Interviewer: The target is a bacterial L-2-amino-thiazoline-4-carboxylic acid hydrolase, and the design is a 69-residue minibinder.

The target sequence is: MRCGCFQGERLTTDAGTKSLKGLKKTLFTLPARMVFEMKILACTDDRLDIDFHYCPLVAAWQSQGATNERIAELCDIAMQGDRGIARSFGCKLELGETIANGYDKCEIRFKRLE

The starting binder is: QKFRKEKEKLLAEVFEDFIEAENNEEQYAALKKKASGYLDGESLEEIFEKLKEGDIMGAFFLFADYLFN

Here is the predicted structure of the unmutated complex.
């Protein structure tokens, strides 16, 4: 079992709610948004849409000559935590374009189940 | 700056070492020591407490914050 489910349960406790606005405030903080150049496109009770325009992890792996396949594998491991967090908030995490696949940003989408 | 690339390398290296660690206190201590040249002990304890609690993305967002801001 991945640690993401426990991580999400603590985040809901810290935020005092299962709201996506609370998730934004507790996990996607302003300092983190500056480092990863995040842009919040939508944040409602039903969806949280974030674009990451920079990832220091991917940048380092690219500079080390890692293949796109390896970088995608490492990114998938990192995102497993976010998938668990999404489940704890009653949401599904969907990925669109990613830097690992040669695009200029990562599209992260939390969508309310039901 | 020249130090940004070095910091990015550290962040990626610690992430890779962490996913290979088997929840071993000695391996976590080694990871803390690897990062100690860049962050003070209080910051490192905060990050590694999050890692031990399974808050991996929160730990790495905090790590990145302390390294780059």
């Amino acid at each position: 079992m991945r640690c993401g489910c426990f991580q999400g349960e603590r985040l809901t406790t810290d935020a005092g709610t299962k709201s996506l606005k609370g998730l934004k405030k507790t996990l996607f903080t302003l300092p983190a948004r500056m480092v990863f150049e995040m842009k919040i496109l939508a944040c409602t009770d039903d969806r949280l849409d974030i674009d990451f325009h920079y990832c220091p992890l991917v940048a380092a792996w690219q500079s080390q000559g890692a293949t796109n396949e390896r970088i995608a594998e490492l990114c998938d491991i990192a995102m497993q935590g976010d998938r668990g967090i999404a489940r704890s908030f009653g949401c599904k995490l969907e990925l669109g374009e990613t830097i690992a696949n040669g695009y200029d940003k990562c599209e992260i989408r939390f969508k309310r189940l039901e | 700056q020249k130090f940004r690339k070095e910091k990015e390398k550290l962040l990626a290296e610690v992430f890779e070492d962490f996913i290979e660690a088997e929840n071993n206190e000695e391996q976590y201590a080694a990871l803390k020591k690897k990062a100690s040249g860049y962050l003070d002990g209080e910051s490192l304890e905060e990050i590694f407490e999050k890692l031990k609690e399974g808050d991996i993305m929160g730990a790495f967002f905090l790590f990145a914050d302390y390294l780059f801001n």

What is the site like?

Designer: It is largely helical and hydrophobic, with polar groups interspersed. Binder helix 1 lies against target Y54, P56, L57 and W61, while helix 4 meets target L27, F28, F36 and D82. All structures and binding effects here are computed, not measured, and may be mistaken.

Interviewer: Each trial is compared with the best design so far, the reference. What about E to R at position 46 and F to Y at position 61?

Designer: Predicted binding is about unchanged, so the start remains the reference. Binder Y61 keeps the ring contacts with target L27, F28 and F36 and adds a hydrogen bond to D82, but loses A32 and M38 as the pose shifts. Gains and losses may cancel. Neither residue at position 46 makes lasting contact.

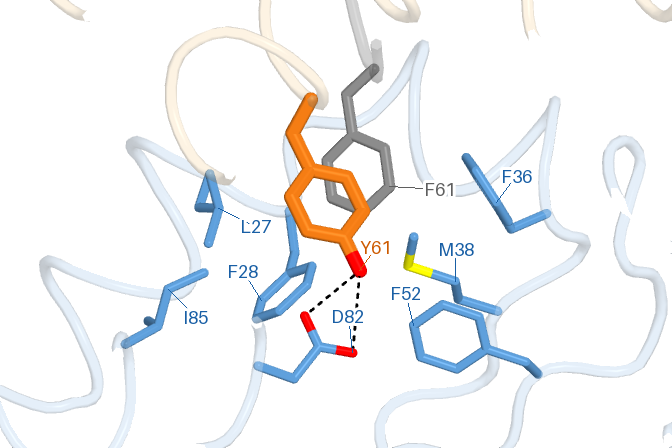
F to Y at position 61, with the old side chain gray, the new one orange, and target residues including F36 and D82 blue. Throughout, dashed lines are the polar contacts of just the one model drawn; a bond that most other predictions lack is treated as absent in the text.

Interviewer: And A to E at position 12, with D to E at position 55?

Designer: That is expected to be a much weaker binder. It has no reliable pose to inspect. Binder A12 sat against target W61, and D55 against target Q7. A larger, charged side chain may fit poorly beside the tryptophan, but either substitution could be responsible.

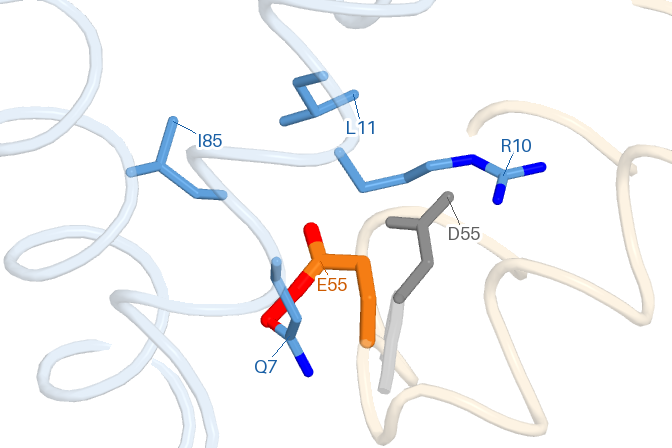
D to E at position 55, with target Q7, R10 and L11.

Interviewer: What about E to K at position 8 and M to F at position 57?

Designer: The design is predicted to bind far more weakly, and its placement is uncertain. Binder E8 hydrogen-bonded to target Y54, while M57 rested on target A78 and D82. Lysine cannot accept a hydrogen bond, and a rigid ring may not fit where flexible methionine did.

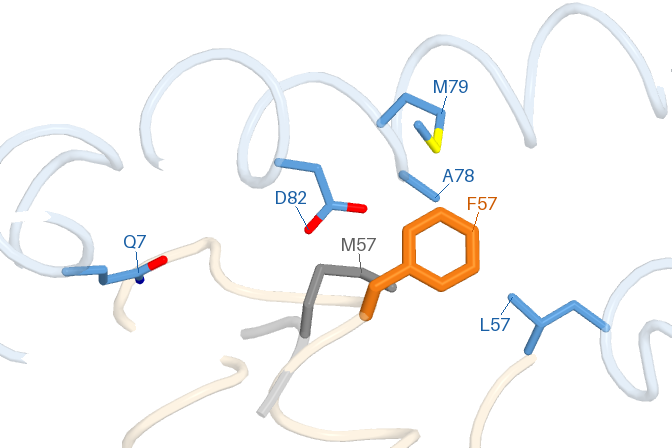
M to F at position 57, with target A78 and D82.

Interviewer: Next come D to G at position 55, I to H at position 56 and F to Y at position 61.

Designer: This is predicted to bind more tightly and becomes the reference. In a shifted pose, binder G54 and G55 form backbone hydrogen bonds with target R10, perhaps helped by glycine's flexibility. Where I56 only grazed the target, H56 lies against target C5 and F6 and makes a backbone hydrogen bond to E9. Binder Y61 again bonds to target D82. Tyrosine brought no gain in its earlier pairing, so its new partners probably matter.

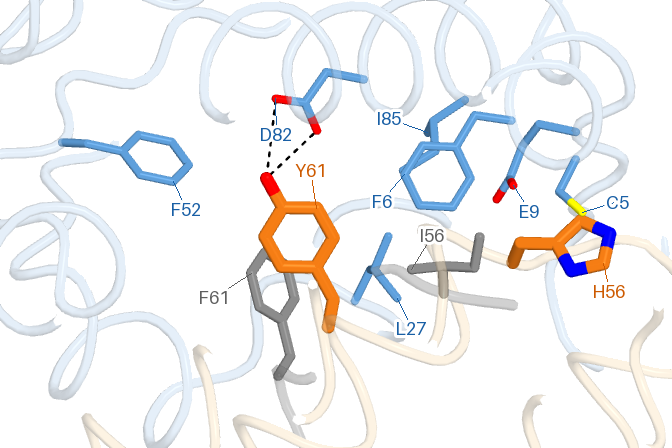
F to Y at position 61 and I to H at position 56, with target F6, E9 and D82.

Interviewer: How about E to D at position 20, K to M at position 50 and F to I at position 68?

Designer: A weaker binder is expected. Neutral methionine loses the salt bridge between binder K50 and target D14, a plausible cost. Binder D20 gives up only faint contacts, and I68 still meets target V35. The pose also shifts, and binder E16 loses its hydrogen bond to target W61.

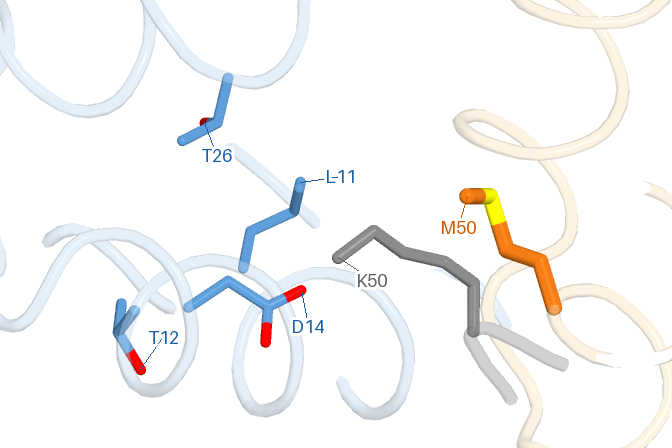
K to M at position 50, with target T12 and D14.

Interviewer: And F to Q at position 60, with N to Y at position 69?

Designer: It is predicted to bind more weakly. Binder Q60 keeps target L57 and reaches F36, but a polar amide may suit those oily neighbours less than a ring does. Binder Y69 only brushes target P31, where N69 sat snugly, and some backbone bonds to target E9 and R10 disappear.

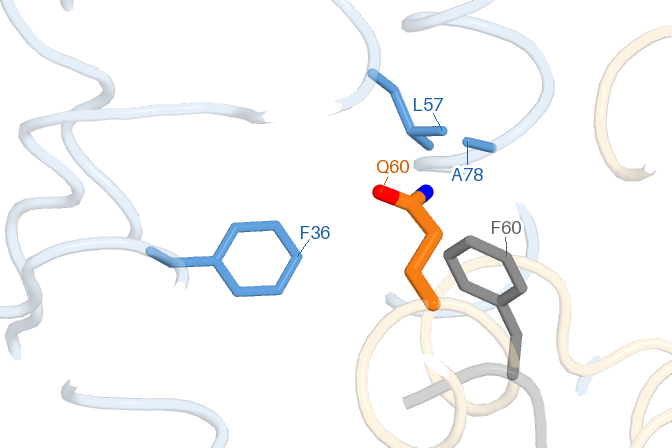
F to Q at position 60, with target F36 and L57.

Interviewer: What follows from K to Y at position 5 and F to L at position 15?

Designer: A much weaker binder is expected, with no dependable pose. Binder K5 hardly reached target Y54, whereas F15 nestled among target F6, L57, W61 and A78. Leucine may underfill that hydrophobic pocket, though the substitutions are not separated.

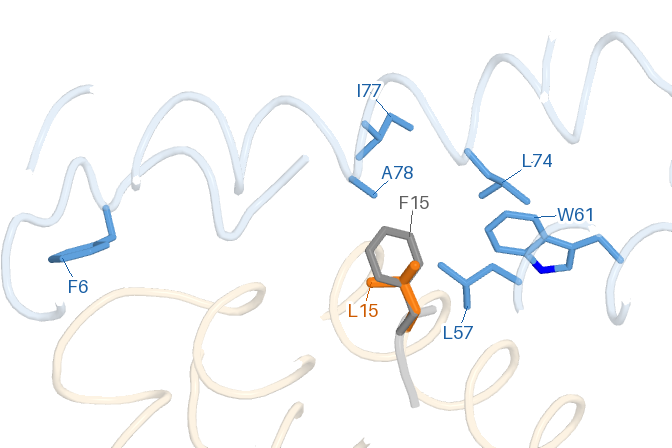
F to L at position 15, with target F6, L57, W61 and A78.

Interviewer: Then E to D at position 53 and D to H at position 65?

Designer: This is expected to be a stronger binder, and both substitutions carry forward. Binder H65 keeps aspartate's hydrogen bond to target T29 and contact with P31, and also rests against T29. A ring offering both surface and polar atoms may suit that spot. Binder D53 loses a faint touch on target R10, and the gain comes despite lost backbone bonds to target E9 and R10.

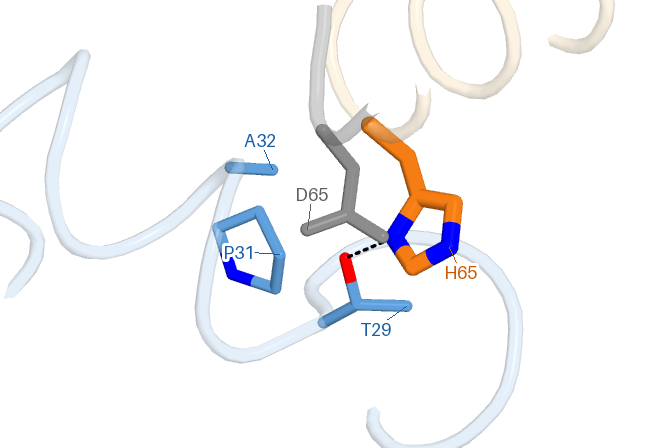
D to H at position 65, with target T29 and P31.

Interviewer: What about K to L at position 9 and E to R at position 46?

Designer: The pair is predicted to bind more tightly, giving a new reference. Binder K9 only skimmed target A60 and Q64, while leucine settles against both, extending helix 1's nonpolar contact. Binder F18 and H56 also gain contact with target F6. Binder R46 has no stable target partner, so leucine is the likelier contributor, though it is not tested alone.

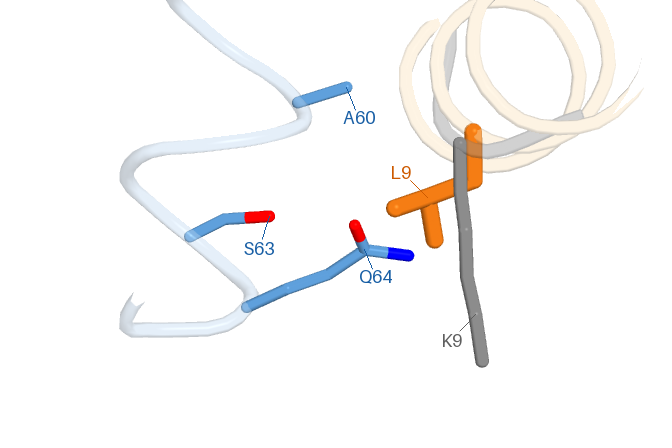
K to L at position 9, with target A60 and Q64.

Interviewer: And E to N at position 8, with D to E at position 53?

Designer: That design is predicted to bind more weakly. Binder N8 keeps the hydrogen bond to target Y54 and contact with P56, but no longer lies against the tyrosine, suggesting that glutamate's length helps. Binder position 53 stays marginal near target R10.

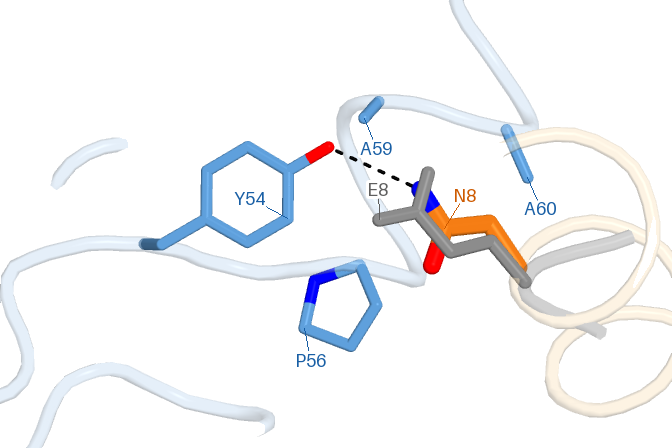
E to N at position 8, with target Y54 and P56.

Interviewer: How do K to L at position 5 and E to Y at position 20 fare?

Designer: The result is expected to be a far weaker binder. Both positions had only glancing contacts; now L5 meets target S63 and Y20 hydrogen-bonds to target R70. Binder Y61 and H65 lose packing against target D82 and T29, respectively, but the contacts do not explain so large a drop.

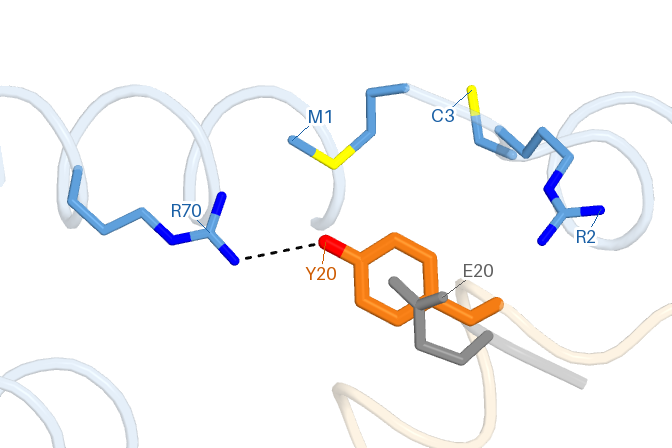
E to Y at position 20, with target M1, R2 and R70.

Interviewer: Consider A to G at position 12, F to M at position 15 and D to E at position 53.

Designer: It is predicted to bind much more weakly. Glycine removes the methyl group that rested on target W61, leaving a backbone hydrogen bond, and M15 loses target F6 and A78. The pose shifts, and binder F18 and I19 leave target F6 too. A new salt bridge from binder E53 to target R10 apparently cannot compensate.

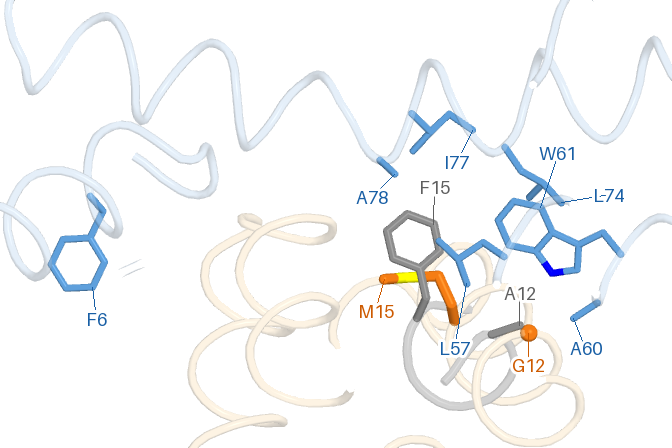
F to M at position 15 and A to G at position 12, with target F6, W61 and A78.

Interviewer: What if E to N at position 8 comes with A to G at position 12?

Designer: A far weaker binder is expected. Binder N8 again loses packing against target Y54, and G12 scarcely reaches target W61. The drop exceeds that of the earlier N8 trial, which points toward glycine: it offers less surface and tends to destabilize helices.

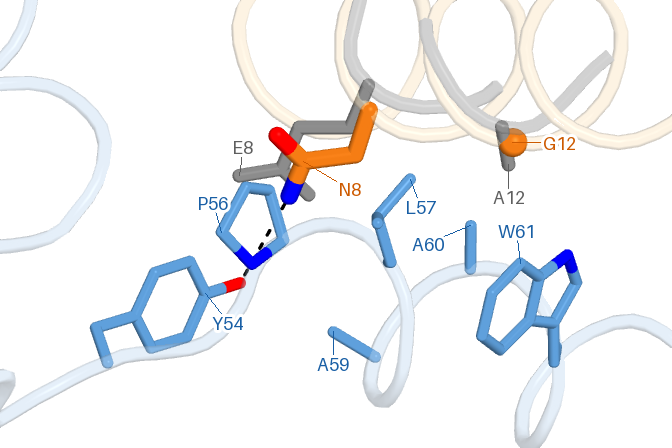
E to N at position 8 and A to G at position 12, with target Y54, P56 and W61.

Interviewer: And F to M at position 15, E to K at position 22 and L to I at position 39?

Designer: This variant is predicted to bind far more weakly. Binder loop positions 22 and 39 have no lasting target contact before or after. Binder M15 retains target L57, W61 and A78 but loses F6, as do binder I19 and H56. The ring of F15 may organize that cluster.

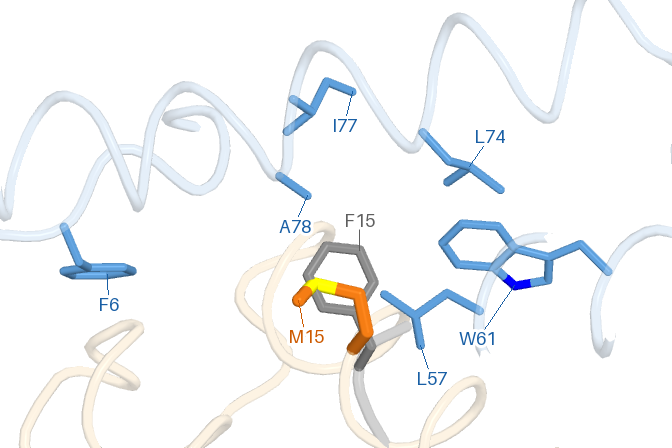
F to M at position 15, with target F6, L57 and W61.

Interviewer: What about F to S at position 18 and D to E at position 53?

Designer: That is expected to be a much weaker binder. Small, polar serine loses the aromatic contact with target F6, and binder F15, I19 and H56 let go of it too. Position 53 sheds only faint contacts, so disruption around target F6 is the likelier cause.

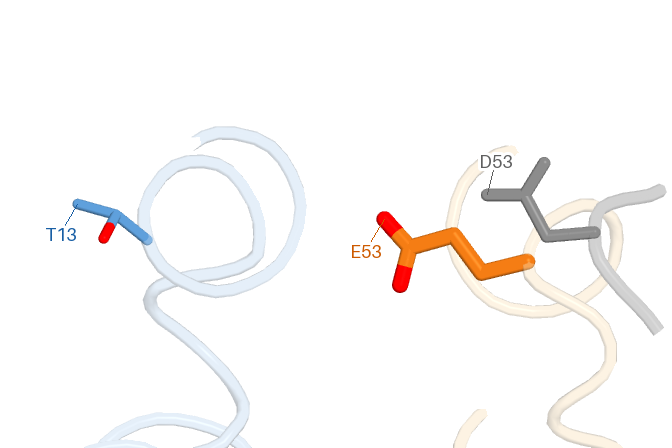
D to E at position 53, with target T13.

Interviewer: Then A to G at position 12, I to V at position 19 and E to L at position 20?

Designer: The design is predicted to bind much more weakly, without a trustworthy pose. Binder A12 met target W61, I19 met target F6 and I77, and E20 brushed the target's N terminus. Shortening the side chains at 12 and 19 plausibly leaves gaps along helix 1.

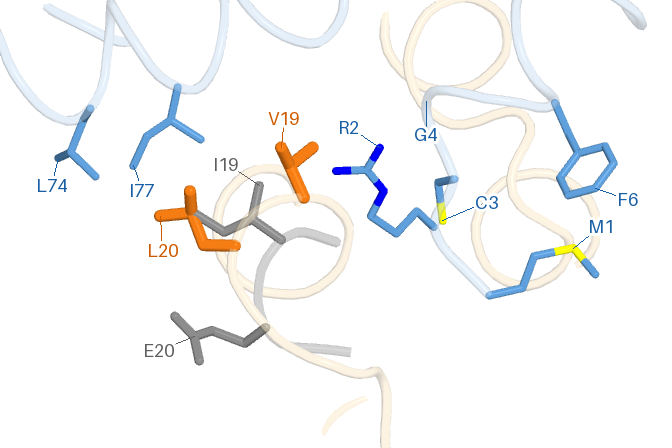
I to V at position 19 and E to L at position 20, with target R2, F6 and I77.

Interviewer: How about E to F at position 22 and A to I at position 64?

Designer: A far weaker binder is expected. Position 22 still has no steady partner. Binder A64 grazed target F36, whereas isoleucine presses against target A32, V35 and F36. Its bulk may push the binder out of place, since the pose shifts and binder R4, L11 and F15 all lose contacts.

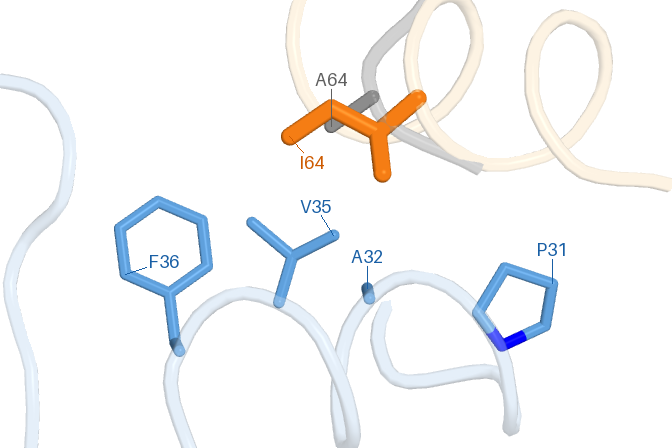
A to I at position 64, with target A32, V35 and F36.

Interviewer: And E to K at position 22, A to D at position 64 and F to W at position 68?

Designer: It is predicted to bind far more weakly. Binder K22 makes no stable contact. Binder D64 trades a light touch on target F36 for one on P31, and W68 only skims target V35, where F68 sat firmly. Charge and bulk may both suit this nonpolar patch poorly. In the shifted pose, binder L11 loses target P56 and L57.

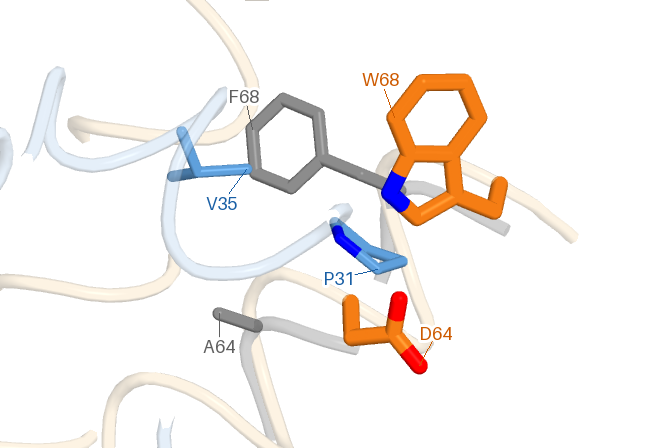
F to W at position 68 and A to D at position 64, with target P31 and V35 and the old binder laid onto the new pose.

Interviewer: Which design is best overall?

Designer: The reference that gained L9 and R46, which also carries D53, G55, H56, Y61 and H65. It is predicted to bind far more tightly than the start, with a confidently modelled interface.

Its sequence is: QKFRKEKELLLAEVFEDFIEAENNEEQYAALKKKASGYLDGESLERIFEKLKDGGHMGAFYLFAHYLFN

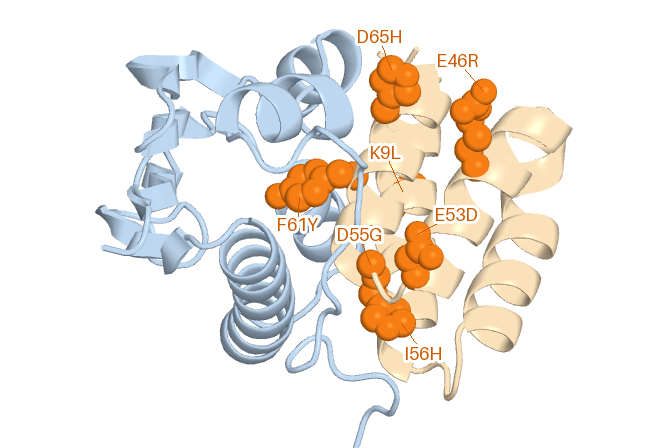
The final complex, with the target pale blue, the binder pale orange and side chains that differ from the start as orange spheres.

Interviewer: So what does this target want from a binder?

Designer: Substitutions came in groups, so individual preferences are inferred. On binder helix 1, the predictions favor aromatic F15 and F18 with hydrophobic I19 around target F6, small A12 against target W61, and leucine at 9 beside target A60 and Q64. Glutamates at 8 and 16 supply polar links to target Y54, W61 and R70.

Around helix 4, they favor flexible G55 and H56 beside the target's E9 and R10 loop, and rings that both pack and hydrogen-bond: Y61 at target D82 and H65 at target T29.

They disfavor trimming side chains at binder positions 8, 12, 15, 18 and 19, adding bulk or charge at 12 or 64, and gaining a local contact at the expense of the cluster around target F6.